Scientist: What surface does this minibinder cover on serine acetyltransferase from Filimonas zeae?

The target sequence, possibly one domain of the enzyme, is: MFFSLELPCTINIGPGLRIYHGIGLIVHEAVVIGKHCVLRQSTTIGNAKAGGGSPHIGDYVEVGCNVCIIGDVYVGNEVVIGAGSVIVKDIPSGVVVAGNPGRIIKTIKTL

The 67-residue starting binder is: QLTLEEAFRKLDIRDYFSPDFKVKKVTFRQVSKSGAKVARLKGDKGERYLLVLKKGDEYNFYPIEDQ

The two are predicted to dock like this:
Amino acid sequence: MFFSLELPCTINIGPGLRIYHGIGLIVHEAVVIGKHCVLRQSTTIGNAKAGGGSPHIGDYVEVGCNVCIIGDVYVGNEVVIGAGSVIVKDIPSGVVVAGNPGRIIKTIKTL
Amino acid sequence: QLTLEEAFRKLDIRDYFSPDFKVKKVTFRQVSKSGAKVARLKGDKGERYLLVLKKGDEYNFYPIEDQ
Repeated sequence: MFFSLELPCTINIGPGLRIYHGIGLIVHEAVVIGKHCVLRQSTTIGNAKAGGGSPHIGDYVEVGCNVCIIGDVYVGNEVVIGAGSVIVKDIPSGVVVAGNPGRIIKTIKTL
Repeated sequence: QLTLEEAFRKLDIRDYFSPDFKVKKVTFRQVSKSGAKVARLKGDKGERYLLVLKKGDEYNFYPIEDQ
């Protein structure tokens, strides 16, 4: 069984994180991840430049495979990031984002 | 200060996996230069995995799912 993970032990991660397929997952030490998030394979969450800001990920965020979340960006709560997306801007809470660059493709409604 | 094995024994596996999964053996393996480890949980219904991160004197555990 191959695991290829770079998640520094000092990273701020809330409870309830689940990881799917622990291959090619790279998360910078200054990244913040909220509670009950999902991370998938071949995904990078980190800085755009040395000394630059790092992503802040809210609660209940589902990150697809093959995603890049790069730079000083804030991802809100209850967000779904589609596979293959490139996130370089802030994402409001309660949306589905996809594409390169990522754009909102759906708003998640409460029933 | 607890060892990794002691910290693991204090976990409630039901917080991470189905209640009908029973662990028979656990092994640990380092998977990154930063010291992250994977716990391999062998049971009667297959295997489960936990990412292990040591932060100071505490161990944090996160499930790794295979689909």

Colleague: It covers the loops and short strands at the beginning of that target sequence, including hydrophobic Phe3, Ile13, Leu17 and Ile19. The binder's fourth strand pairs with the target backbone at Ile19 and His21. All structures and binding changes here are computed, not measured, and reflect how a model judges each variant's interface.

Scientist: With P63Y, does the binder become less sticky toward the target?

Colleague: No, it is predicted to become much stickier, and this candidate becomes the baseline. Binder Pro63, in the fourth strand, rests against target Arg18 and makes a backbone hydrogen bond with Ile19. Tyrosine keeps both, reaches target Tyr20 and adds a backbone bond to Leu17. Proline lacks an amide hydrogen, so replacing it probably extends the strand pairing. Binder Glu65 gives up its salt bridge to target Arg18, apparently an affordable loss.

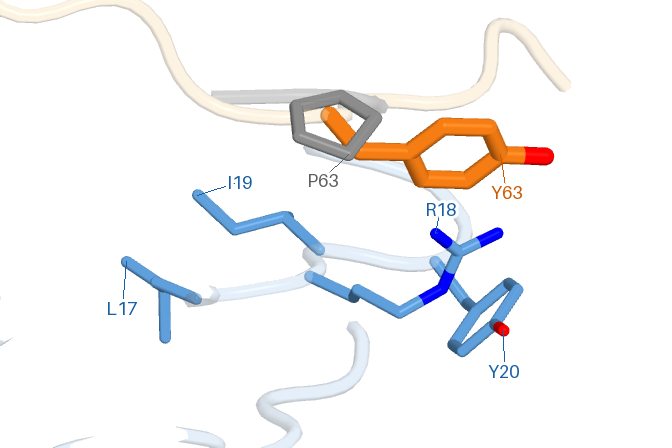
P63Y beside target Leu17, Arg18, Ile19 and Tyr20, with the old side chain gray, the new one orange and target residues blue. These views use one predicted model apiece and draw its polar contacts as dashes; the text follows the consensus of the predictions, so the two can differ.

Scientist: How does L53F affect the thermodynamic favorability of binding?

Colleague: It goes down in the prediction. Binder Leu53, in the third strand, touches target Cys9, and phenylalanine also reaches Leu7 and Ile13. However, binder Val31 and Ser32 lose contact with target Leu5 and Glu6, so accommodating the ring may disturb the fit elsewhere.

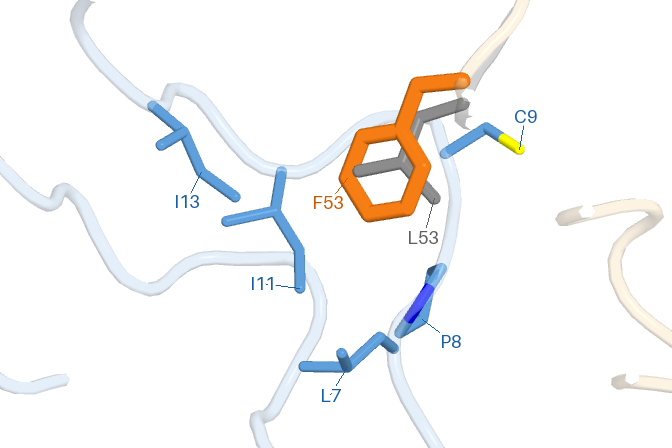
L53F near target Leu7, Cys9 and Ile13.

Scientist: Does L53Y show enhanced affinity over the baseline?

Colleague: No, predicted affinity is diminished, so leucine stays. Tyrosine reaches beyond target Cys9 to Leu7, Pro8 and Ile13, and hydrogen-bonds to that loop's backbone. Yet binder Val31 again leaves target Leu5. With either ring, extra local contacts seem to come at a price.

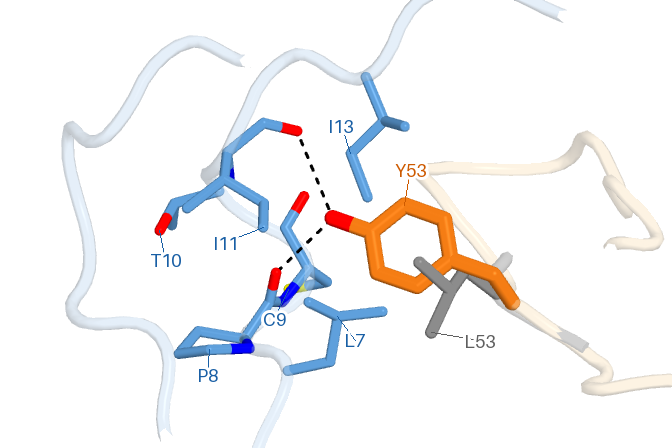
L53Y near target Leu7, Pro8, Cys9, Ile11 and Ile13.

Scientist: Would V38M hurt the binder's grip?

Colleague: Yes, it is expected to weaken binding. Binder Val38, in the second strand, sits against target Phe3, whereas methionine finds no stable partner. Binder Tyr63 also loses its backbone bond to target Leu17. A short, branched side chain probably fits here better than a long, flexible one.

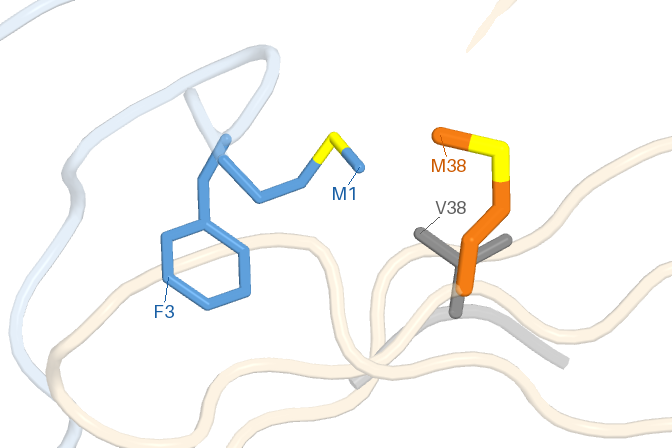
V38M beside target Met1 and Phe3.

Scientist: Do Y63K and D66N together bring a gain in affinity?

Colleague: No, they reduce predicted affinity. Binder Lys63 keeps the backbone pairing but loses the tyrosine's contact with target Tyr20. In the binder's tail, Asp66 touches target Met1 and Phe3 and hydrogen-bonds to the Phe2 backbone, while asparagine retains only Met1. Either mutation could be responsible.

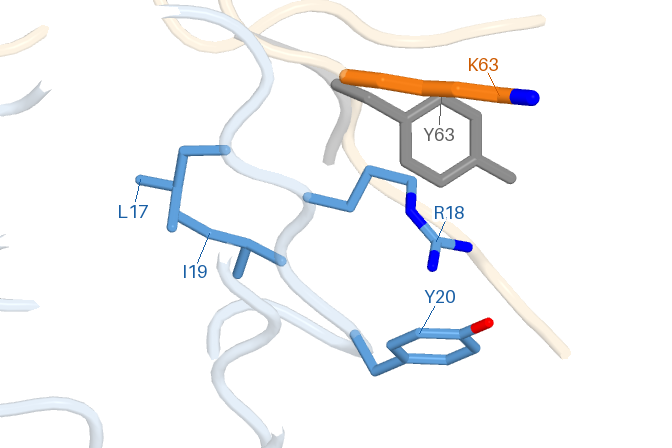
Y63K alongside target Leu17, Arg18, Ile19 and Tyr20.

Scientist: With Y49I and D66Y, does the binder become less sticky?

Colleague: Yes, much less sticky, the model predicts. Binder position 49, in the third strand, and position 66 both still touch target Met1 and Phe3. The hydrogen bond to target Phe2 disappears, however, as do contacts with Leu5 and Glu6. Keeping the same neighbors need not mean keeping the same fit.

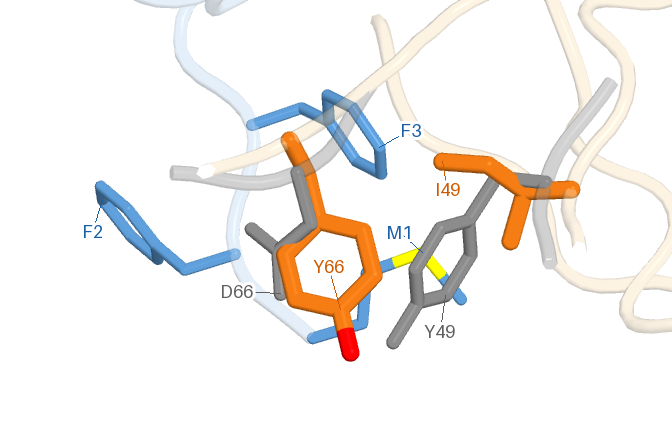
Y49I and D66Y around target Met1, Phe2 and Phe3.

Scientist: What happens to the favorability of binding with V38L and I64T?

Colleague: The computed favorability drops sharply. In the baseline, binder Val38 and fourth-strand Ile64 both meet target Phe3, and the isoleucine also meets Ile19. The model cannot place this candidate reliably, so its contacts are unknown. Polar threonine may suit that oily patch poorly, but its effect cannot be separated from leucine's.

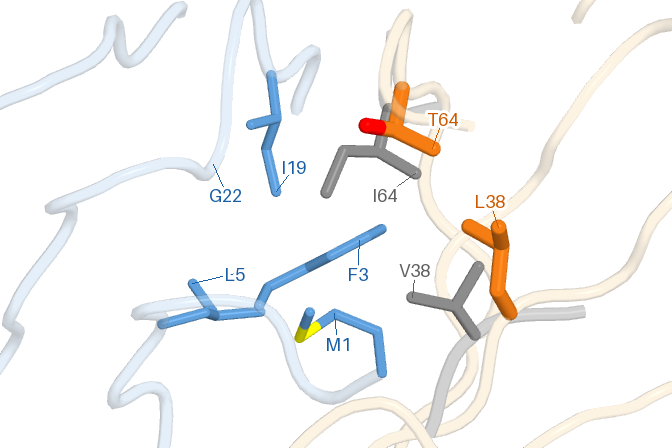
V38L and I64T with target Phe3, Leu5 and Ile19.

Scientist: Does the candidate with Y62W and I64W show enhanced affinity?

Colleague: No, modelled affinity is greatly diminished. At binder position 62, in the fourth strand, tryptophan keeps tyrosine's contacts with target Ile13 and Leu17. Binder Trp64 keeps target Ile19 but trades Phe3 for Leu5 and Gly22. Binder Val38 loses target Phe3 too, suggesting that the added bulk disrupts packing around that ring.

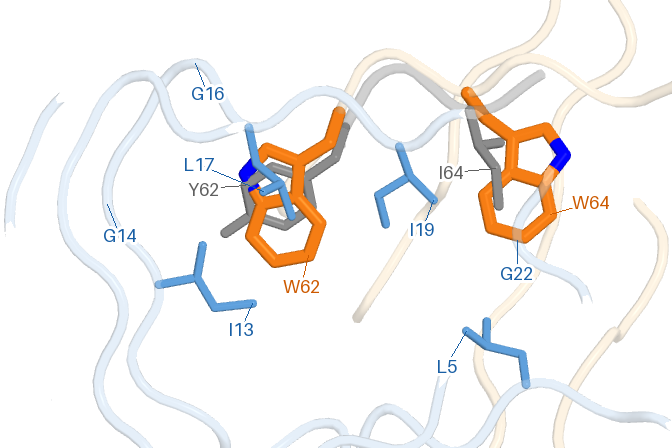
Y62W and I64W among target Leu5, Ile13, Leu17, Ile19 and Gly22.

Scientist: Would G43S with Y63K hurt the grip?

Colleague: Yes, weaker binding is predicted. Binder position 43, in the second strand, has no lasting target contact either way. Lys63 of the binder keeps the backbone bond to target Ile19 but loses Leu17, Arg18 and Tyr20. Binder Glu65 regains its salt bridge to target Arg18, as in the other lysine candidate, without rescuing either. The missing tyrosine is a plausible shared cause, though neither candidate isolates it.

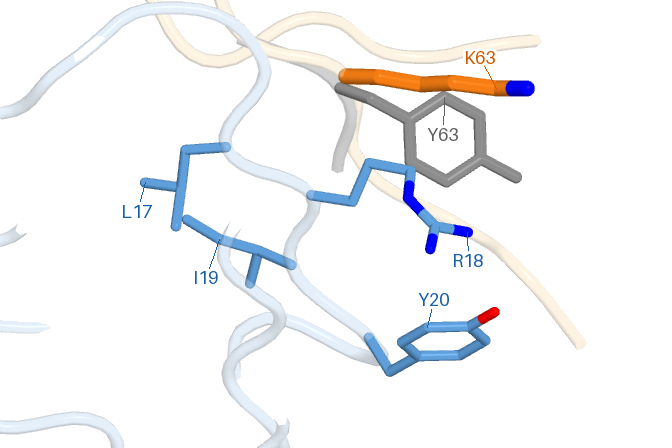
Y63K near target Leu17, Arg18, Ile19 and Tyr20.

Scientist: Is V38I plus Y63P a gain-of-affinity combination?

Colleague: No, it greatly reduces predicted affinity. Binder Ile38 touches target Phe3 just as valine does, but proline forfeits the contact with target Tyr20 and the backbone bond to Leu17. That mirrors P63Y, although the isoleucine may contribute as well.

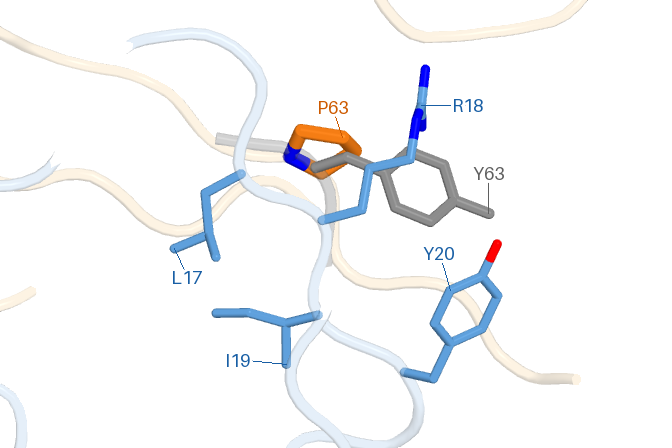
Y63P beside target Leu17, Arg18, Ile19 and Tyr20.

Scientist: Do R40Q and Y62M make the binder less sticky?

Colleague: Yes, far less sticky in the prediction. Binder position 40, in the second strand, only grazes target Met1 before and after. Binder Met62 keeps target Leu17 but lets go of Ile13, and contacts with Leu5 and Glu6 vanish elsewhere. An aromatic ring may span this hydrophobic patch better, though the lost positive charge could also matter.

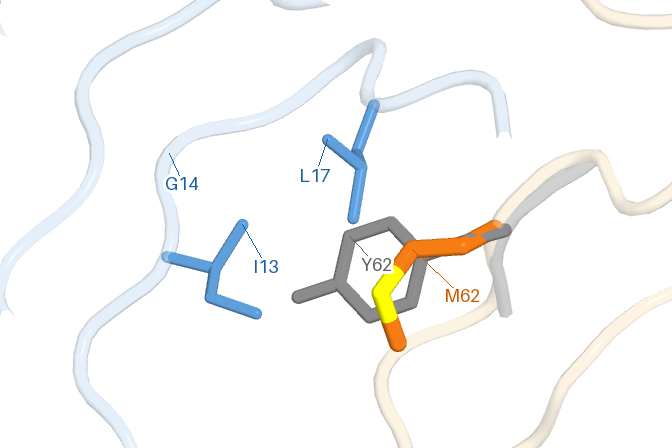
Y62M near target Ile13, Gly14 and Leu17.

Scientist: How is binding favorability affected by L51F and K55Y?

Colleague: It is predicted to fall steeply. Both sit in the binder's third strand, where Leu51 lightly brushes target Leu5, Leu7 and Ile19, and binder Lys55 skims the target loop from Cys9 to Asn12. With both rings introduced, no dependable bound arrangement emerges, so contacts cannot explain the drop.

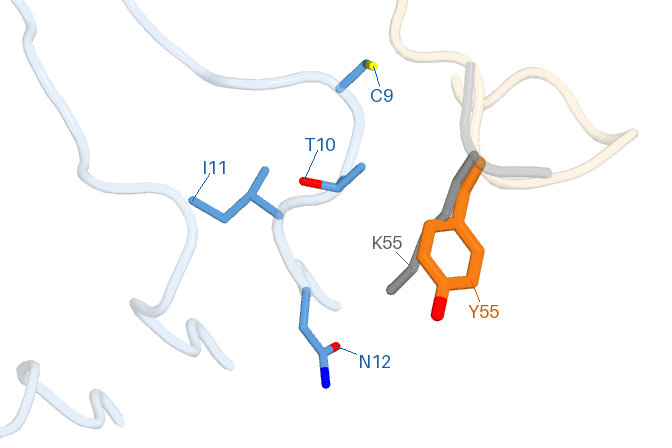
K55Y with target Cys9, Thr10, Ile11 and Asn12.

Scientist: Do R40K and Y49K enhance affinity over the baseline?

Colleague: No, computed affinity is diminished. Binder Lys40 loses arginine's faint contact with target Met1. Binder Lys49 keeps target Phe3 but also loses Met1, as does binder Asp66. Poorer coverage of the target's first residue may be the cost, since lysine lacks tyrosine's broad, flat face.

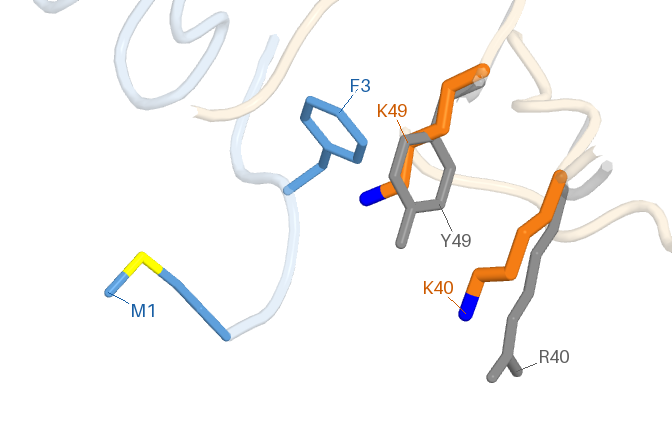
R40K and Y49K beside target Met1 and Phe3.

Scientist: Would L53Y with Y62F loosen the binder's hold?

Colleague: Yes, binding is expected to weaken. Binder Phe62 preserves the contacts with target Ile13 and Leu17 without a hydroxyl. Binder Tyr53 again adds hydrogen bonds to the backbone of target Pro8, Cys9 and Ile11, while binder Val31 leaves target Leu5. This resembles L53Y alone, so there is little evidence against phenylalanine itself.

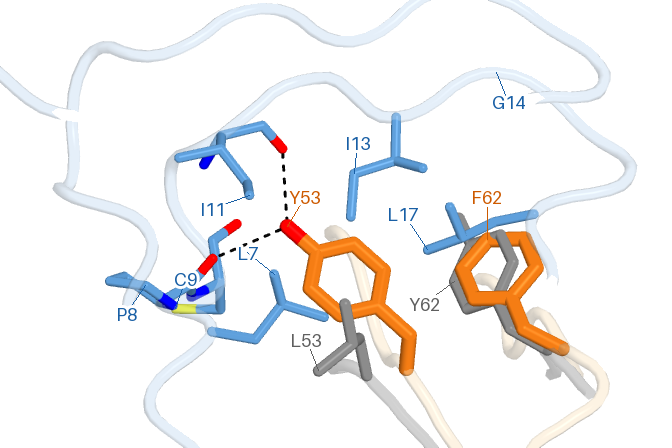
L53Y and Y62F among target Pro8, Cys9, Ile11, Ile13 and Leu17.

Scientist: Do R29V and I64W yield a gain in affinity?

Colleague: No, they cause a large predicted loss. Binder Arg29, in the first strand, lies against target Met1, which the shorter valine does not hold. Binder Trp64 again exchanges target Phe3 for Leu5 and Gly22, and this time binder Tyr49 also loses target Phe3. Both Trp64 candidates suggest crowding, though each carries another mutation.

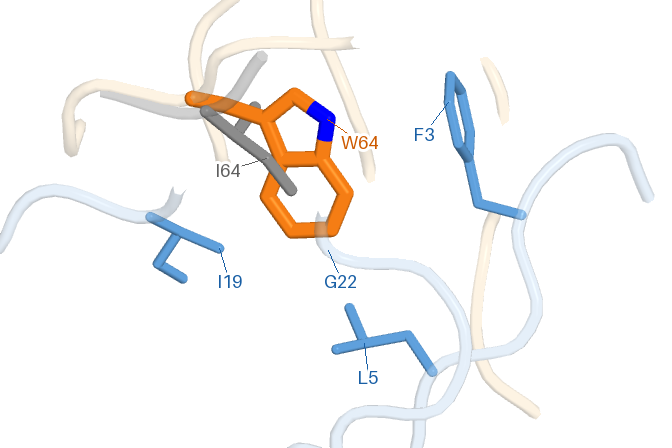
I64W near target Phe3, Leu5, Ile19 and Gly22.

Scientist: With V31I and E65T, does the binder become less sticky?

Colleague: No, it is predicted to become stickier, and both mutations join the baseline. In a binder loop, Val31 touches target Phe3 and Leu5, whereas isoleucine touches only Leu5. In the binder's fourth strand, Thr65 loses glutamate's contact with target Tyr20 but keeps the backbone bonds to Ile19 and His21 and adds Gly22. Threonine favors strand geometry, which may help the pairing, but neither mutation can take sole credit.

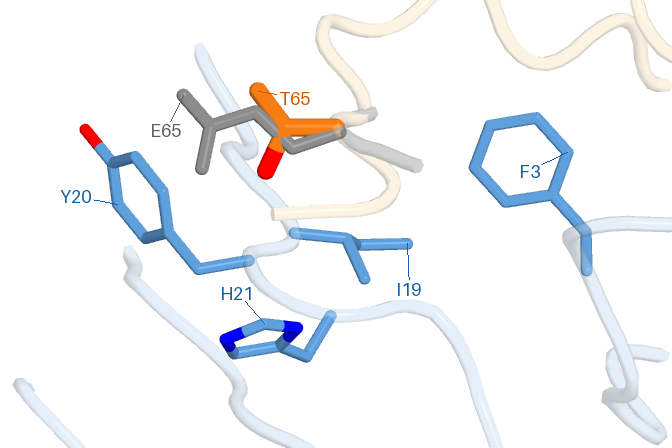
E65T alongside target Phe3, Ile19, Tyr20 and His21.

Scientist: Which candidate is best overall?

Colleague: The one carrying V31I, P63Y and E65T. Its interface is confidently modelled, and its predicted binding is far better than the starting design's.

Its sequence is: QLTLEEAFRKLDIRDYFSPDFKVKKVTFRQISKSGAKVARLKGDKGERYLLVLKKGDEYNFYYITDQ

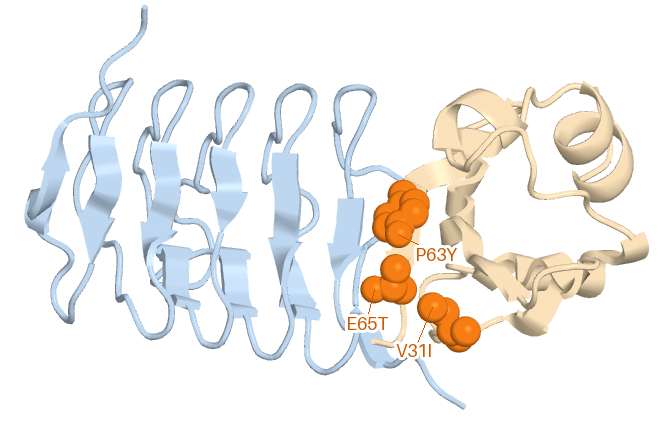
The final complex, with the target pale blue, the binder pale orange and the side chains changed by V31I, P63Y and E65T as orange spheres.

Scientist: So what does this target want from a binder?

Colleague: The predictions favor a strand that pairs with the target backbone from Leu17 to Gly22. The clearest preference is tyrosine at binder position 63, offering a backbone amide to target Leu17 and a ring to Arg18 and Tyr20. Binder Thr65 is favored in combination with Ile31, which covers target Leu5.

Around target Phe3, they favor compact hydrophobic side chains at binder Val38 and Ile64, supported by Tyr49 and Asp66. An aromatic ring at binder position 62 suits target Ile13 and Leu17, though many of these preferences rest on paired mutations.

On the binder, they argue against proline at 63, methionine at 38, rings at 53 and probably tryptophan at 64. Extra loop contacts or a salt bridge to target Arg18 do not appear to make up for shorter strand pairing or disturbed packing around target Phe3 and Leu5.